The starting design is an 80-residue minibinder against a phosphoesterase from Bacillota. Every structure and binding effect described here comes from computation, not experiment.

Target sequence: MAEIKIGILSDTHISKDNYKIDELLKKYFNDVDLVIHAGDYKSSKVIEAIKKHKNFVGVYGNNDGNAVKELVREKEIIKLNGYRIGIYHGHGEGKTTIDKAYEIFKEDKVDIIIFGHSHIPIIKTMNKTLMLNPGSPTSKRKERWYSVIILELDKNCVNAQIKFFNNI

Starting binder sequence: MTLEEMLEFFKEALKKYPNVKVEFDETEFDIDGDDKEITYSLRLTLNVDSPRINPDIHVEFYPDDDGRPILTIYLEEEKQ

Predicted structure:
């Protein structure tokens, strides 16, 4: 079974300027088969820029407007190389971001959950579910570094890599 | 403790769990020019039986101002 390589980003918060997306794709996602965006684009042009070069799956976040919401759903489940992958931004009230992302899929038996919202990069397992937050490649809050995730799926091997950087 | 010493410590702690590997790389030159920038990567590799990942592992990394990582690794069989 061929390995699938996935570029994961979230919380880009780009309103007008798409050139950062093109540079990010060339620098960090040049050899990926698919790009997953976990929400807060902010412009639908981010989706257009990604789709120009790569296969794309995405969900919307709490800061996304109607143009984005017409292109992606709030929640997605996909299947790649026998792994079920849930994608949800993690917004909403109450529990922590990671708990909200976990809870929304608790009835779906997913193997991997990709989320965002907090801008905090995370690789963690919870009840045998791999939880991935790529952080943000463009919008730091309290974090020292920008980040993305590369996820590689083989039949019996999962590899998740956070890349930390200060400039695209 | 240096970053290299910390990574060796994790390697020793993870010997009980041969299906898990944690790696950290510090330097990556992104361009062949005058701009040099330090990048980091943290990699988790799991050899798993589909569809459930086992065991539960928590690995967090936050490089601070001095480049010192904060790594947390623990394993739980049955809780949350």

The binder's second strand pairs backbone to backbone with the target's Val158 to Phe164 segment, while its third strand pairs with target Thr125. Among the binder's side chains, Tyr40 rests on target Trp145 and Phe164, Leu44 on target Ile123, and Arg43 forms a salt bridge with target Glu152. All mutations are in the binder.

## Candidate 1

The model predicts that Leu42Tyr, Tyr62Phe and Glu77Lys greatly weaken the interface. No reliable bound arrangement emerges. Leu42 pairs with target Ile162 through its backbone, and a bulky tyrosine may not fit there, although the other mutations could be responsible.

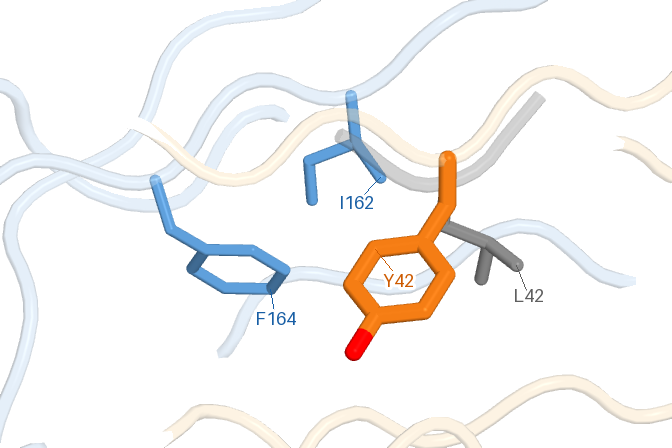
Leu42Tyr beside target Ile162 and Phe164, with the old side chain gray, the new one orange and target residues blue. Throughout, dashed lines are the polar contacts of just the one model drawn; the text counts only contacts that most of the models share.

## Candidate 2

The Glu26Lys, Thr39Glu, Asn54Trp mutant shows enhanced predicted binding. Position 39 leaves target Phe165 to hydrogen-bond with target Tyr28. The broad ring of Trp54 keeps the contact with target Lys128 and adds target Thr125, while position 26 stays off the interface. Either new contact may help, and all three mutations are carried forward.

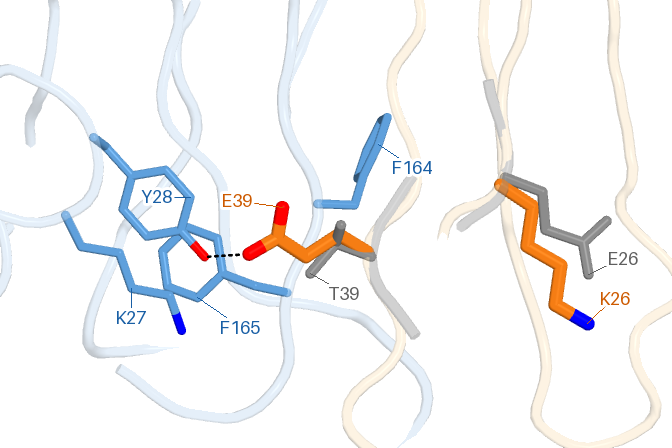
Thr39Glu and Glu26Lys, with target Lys27, Tyr28, Phe164 and Phe165.

## Candidate 3

Under Arg43Tyr, Asn47Gln and Val48Lys, the modelled interface becomes neither stronger nor weaker. Position 43 loses its salt bridge to target Glu152, Lys48 reaches target Gly82 and Tyr83, and position 47 remains peripheral. Gains may offset losses, or the bridge may matter little. The mutations are not kept.

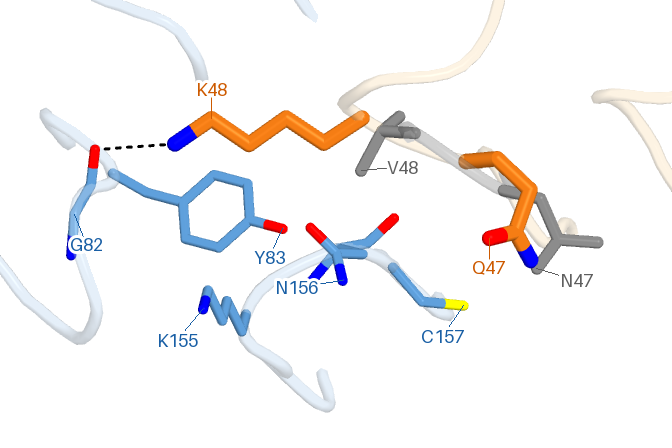
Val48Lys and Asn47Gln near target Gly82, Tyr83 and Asn156.

## Candidate 4

Against the best design so far, Ile38Met, Tyr40Ile and Leu44Gln are predicted to bind far worse. The model cannot place this binder confidently. Removing the ring that covers target Trp145 and Phe164 could be costly, as could putting a polar amide against target Ile123.

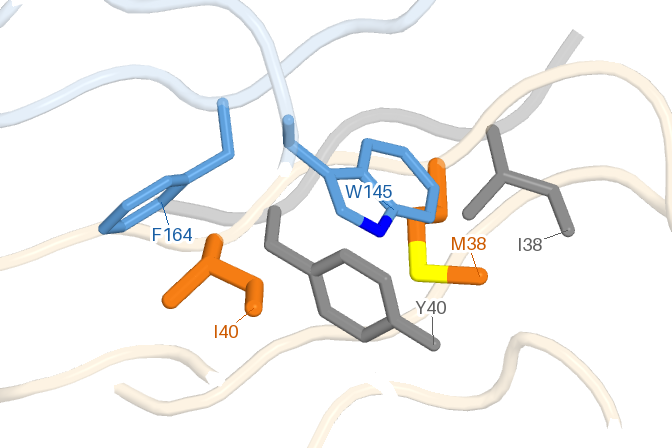
Tyr40Ile and Ile38Met laid onto the earlier design's pose, with target Trp145 and Phe164.

## Candidate 5

Next to the best design so far, the Leu44Asn, Val59Met, Tyr62Val variant has far worse predicted binding. Again no dependable pose results. Positions 44 and 59 both adjoin target Ile123, and Tyr62 had lain against target Arg144, so several contacts are disturbed at once.

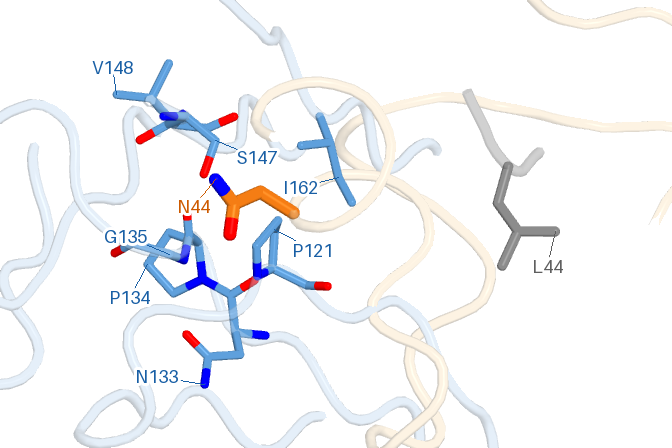
Leu44Asn laid onto the earlier design's pose, with target residues including Pro121, Val148 and Ile162.

## Candidate 6

With Ile38Phe, Asp65Tyr and Glu78Asp in place, predicted binding stays level. Phe38 only grazes target Trp145, which isoleucine had pressed against, while binder Pro69 now meets that ring. Positions 65 and 78 make no lasting target contact. Nothing is retained.

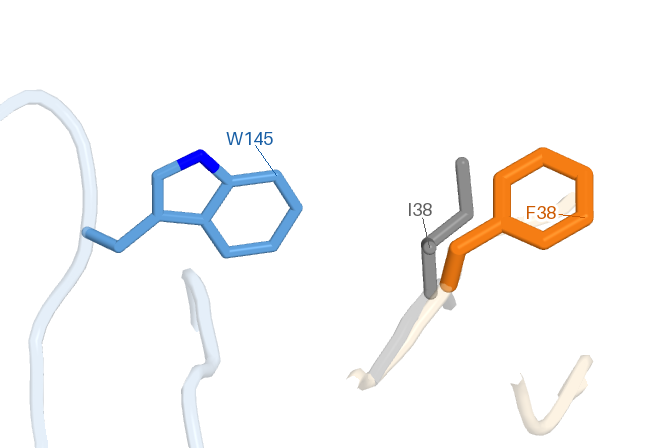
Ile38Phe beside target Trp145.

## Candidate 7

The model finds that Glu37Ala and Ile38Leu leave binding about the same. Ala37 gives up a salt bridge with target Lys27 and touches target Asn167. Leu38 keeps contact with target Trp145 and adds backbone bonds to target Asn166, perhaps compensating. Neither is adopted.

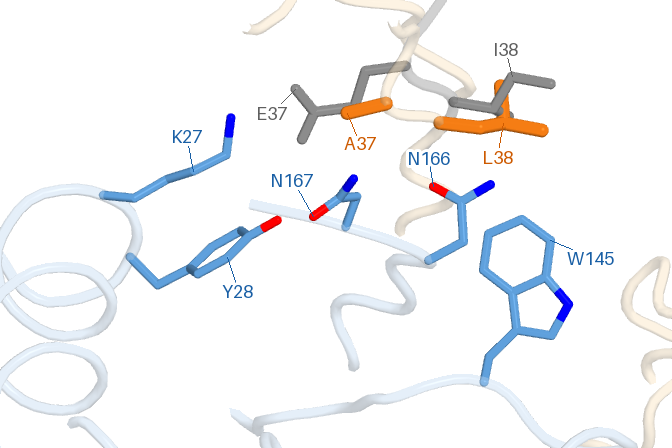
Ile38Leu and Glu37Ala, with target Lys27, Trp145, Asn166 and Asn167.

## Candidate 8

For the Leu44Tyr, Val48Asn, Asp49His mutant, computed binding is greatly diminished. Tyr44 still meets target Ile123 and extends to target Leu130, but may fit this nonpolar spot less well than leucine. Asn48 loses packing against target Asn156, and His49 only skims the surface.

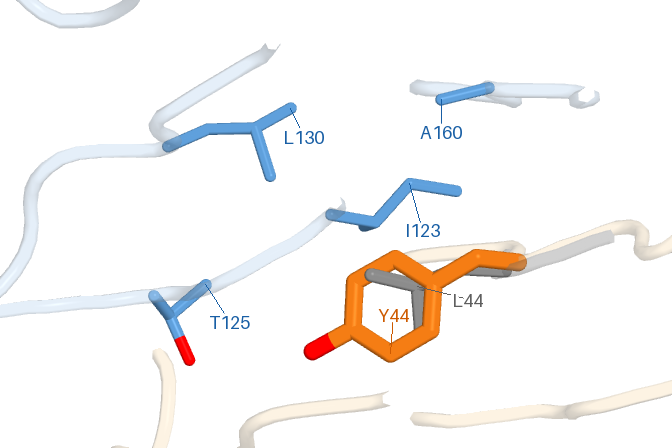
Leu44Tyr among target Ile123, Thr125, Leu130 and Ala160.

## Candidate 9

Under Leu44Ile and Ile57Val, the interface is expected to become weaker. Both positions keep their backbone bonds, and Ile44 still touches target Ile123, so the contacts do not explain the decline. Branching closer to the backbone at 44, or reduced volume at 57, might loosen the fit.

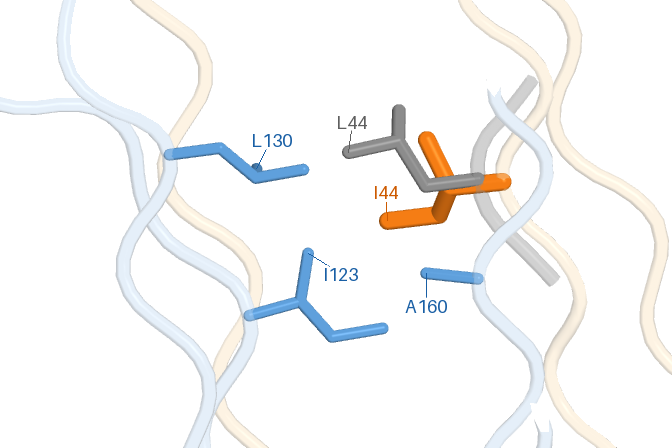
Leu44Ile with target Ile123, Leu130 and Ala160.

## Candidate 10

Ser41Trp is predicted to be about equivalent to the best design so far. The ring lies across target Gln161 and Lys163 but sacrifices serine's hydrogen bond to the glutamine, and nearby binder Arg43 loses its salt bridge. There is apparently room for bulk without net benefit, and serine stays.

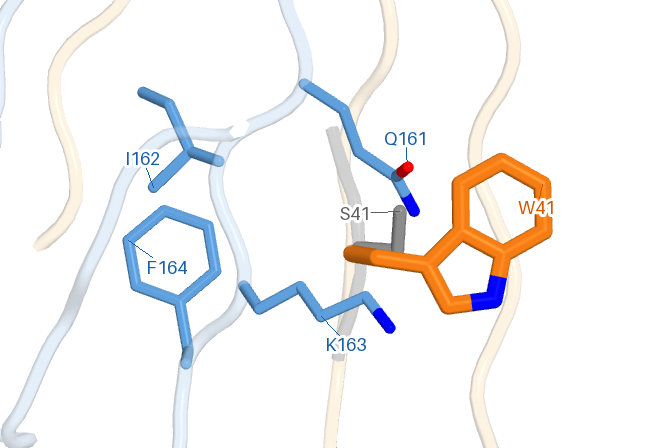
Ser41Trp beside target Gln161 and Lys163.

## Candidate 11

Compared with the best design so far, the Val59Leu variant binds better in the model. The backbone pairing with target Ile123 persists, and the longer side chain now packs against that residue too. Added hydrophobic contact is the likely reason. This isolated mutation is carried forward.

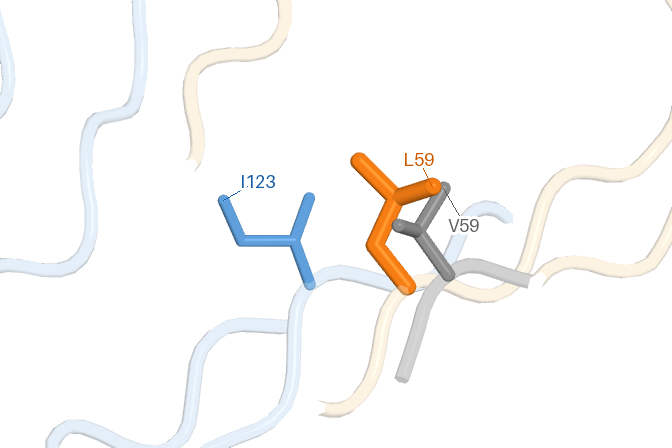
Val59Leu beside target Ile123.

## Candidate 12

With Lys36Pro, Asp56Glu and Ile57Phe in place, predicted binding falls. Glu56 gains a hydrogen bond to target Thr125, and Phe57 spreads over target Ile123, Lys124, Thr125 and Leu130, while binder Tyr62 leaves target Arg144. The ring may crowd the interface, or Pro36, though away from the target, may distort its strand.

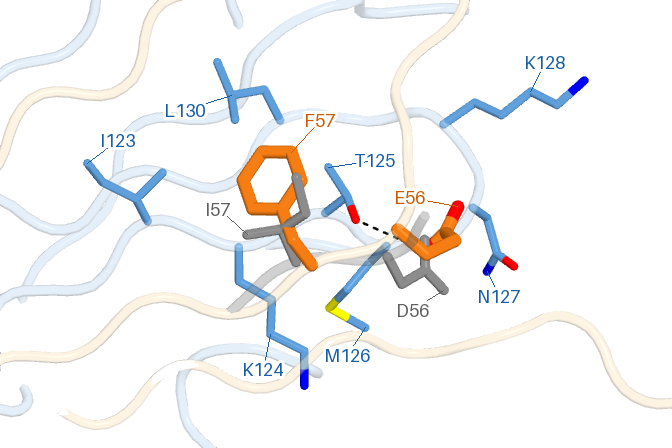
Ile57Phe and Asp56Glu along target Ile123 to Lys128, with target Leu130.

## Candidate 13

According to the model, Leu44Asn, Asp56Leu and Tyr62Gln severely weaken the interface. No credible complex forms. As in candidate 5, position 44 turns polar beside target Ile123 while position 62 loses the ring that touched target Arg144, so their effects cannot be separated.

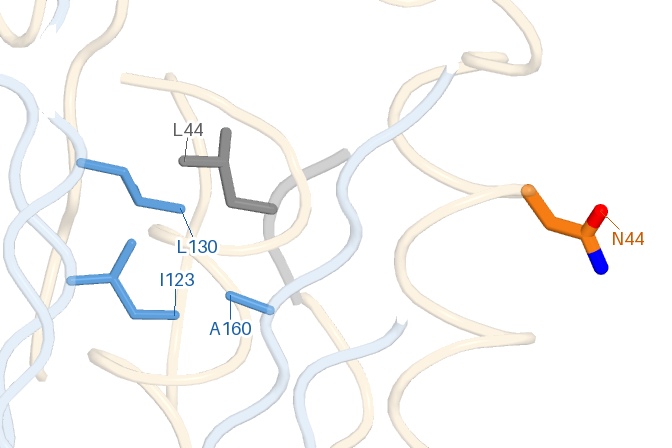
Leu44Asn laid onto the earlier design's pose, with target Ile123, Leu130 and Ala160.

## Candidate 14

In the Lys16Gly, Arg43Ser, Phe61Val mutant, predicted binding is enhanced. Ser43 gives up arginine's salt bridge and hydrogen bonds but still touches target Gln161. Val61 contacts target Trp145 as well as Phe164, and Gly16 is off the interface. Smaller side chains may let the strands settle more snugly. All three are kept, with the credit undivided.

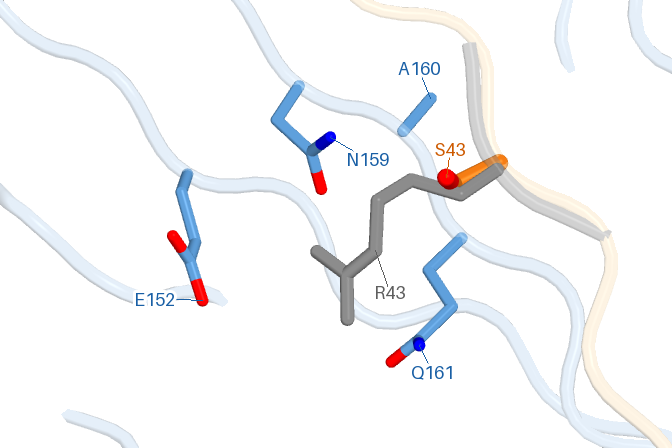
Arg43Ser with target Glu152, Asn159 and Gln161.

## Candidate 15

Under Glu37Gln and Leu59Gln, the computed interface becomes much weaker. Gln37 replaces the salt bridge to target Lys27 with a hydrogen bond. Gln59 still touches target Ile123 but loses the backbone pairing. Since candidate 7 tolerates losing the bridge, polarity at 59 is the likelier cause.

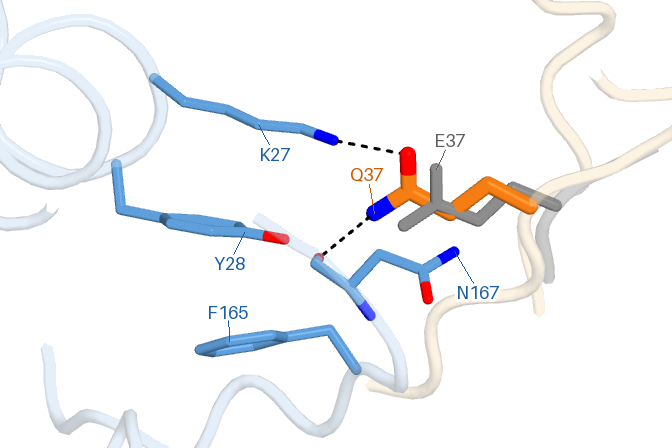
Glu37Gln with target Lys27 and Asn167.

## Candidate 16

Measured against the best design so far within the model, Ser41Thr and His58Thr come out better. Thr41 packs against target Gln161 and Lys163, shifting its hydrogen bond from the former to the latter. Thr58 keeps the contact with target Lys124. Threonine's preference for strands may help at both sites, and both mutations are retained.

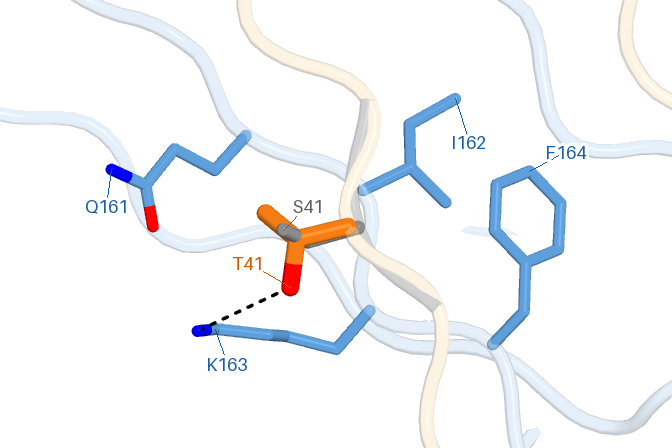
Ser41Thr beside target Gln161 and Lys163.

## Candidate 17

Beside the best design so far, the Glu37Val, Asn47Tyr, Trp54Met variant is predicted to bind worse. Val37 cannot form the salt bridge to target Lys27, and Met54 loses tryptophan's packing on target Thr125. Tyr47 gains contact with target Cys157, apparently too little to compensate.

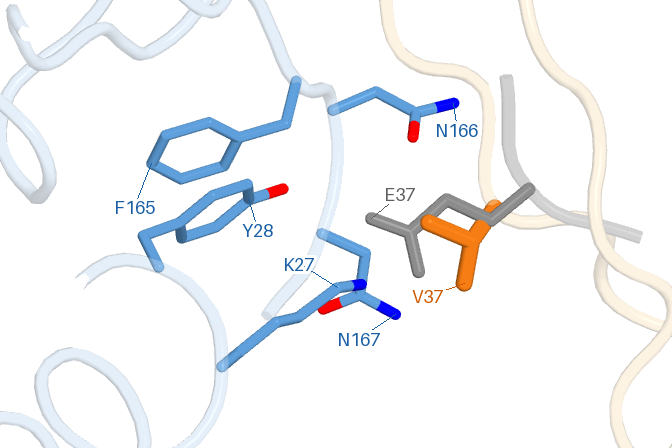
Glu37Val with target Lys27, Asn166 and Asn167.

## Candidate 18

With Leu44Trp, Leu46Phe and Pro63Ala in place, predicted binding falls sharply. Trp44 reaches beyond target Ile123 to Lys124 and Leu130, Phe46 keeps its backbone bond to target Val158, and Ala63 loses contact with target Trp145. Binder Asp56 also loses its hold on target Met126 and Asn127, suggesting that the large rings displace the neighbouring strand.

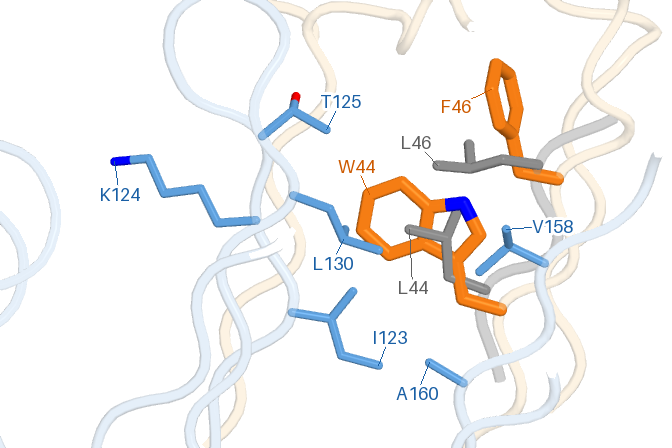
Leu44Trp and Leu46Phe, with target Ile123, Lys124, Leu130 and Val158.

## What the target wants

The best design overall is candidate 16, which has a confidently modelled interface and far better predicted binding than the start. It carries Lys16Gly, Glu26Lys, Thr39Glu, Ser41Thr, Arg43Ser, Asn54Trp, His58Thr, Val59Leu and Phe61Val.

Final binder sequence: MTLEEMLEFFKEALKGYPNVKVEFDKTEFDIDGDDKEIEYTLSLTLNVDSPRIWPDITLEVYPDDDGRPILTIYLEEEKQ

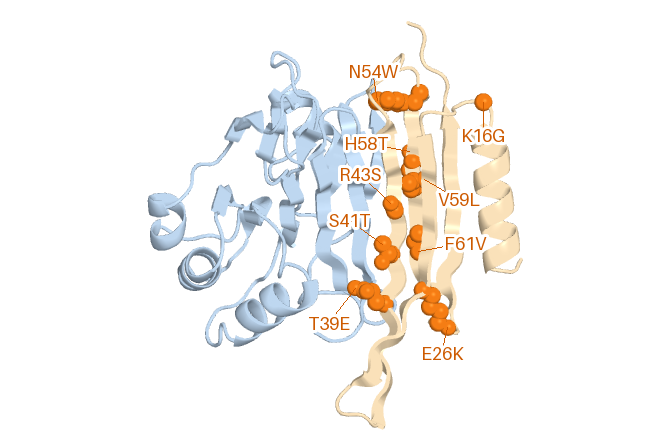
The final complex, with the target pale blue, the binder pale orange and side chains that differ from the start as orange spheres.

The predictions favor a binder that pairs with both exposed target strands: binder positions 40, 42, 44 and 46 along target Phe164 to Val158, and 57 and 59 along target Thr125 and Ile123.

They favor leucine at 44 and 59, against target Ile123. The benefit at 59 is shown by a single mutation. Every candidate replacing Leu44 fares worse, whether with a polar, aromatic or differently branched residue, though always alongside other changes.

Binder Tyr40, Val61 and Pro63 provide aromatic and compact nonpolar cover for the target patch around Trp145 and Phe164, and Trp54 supplies a broad surface against target Thr125. Small hydroxyl-bearing residues at 41, 43 and 58 appear to suit the polar target side chains Gln161, Lys163, Asn159 and Lys124. Salt bridges from binder positions 37 and 43 seem negotiable.

The predictions argue against polar residues at 44 or 59 and, less firmly, against large rings at 42, 44, 46 or 57 and the removal of Tyr40 or Tyr62. Extra bulk can touch more of this target while apparently fitting it less well.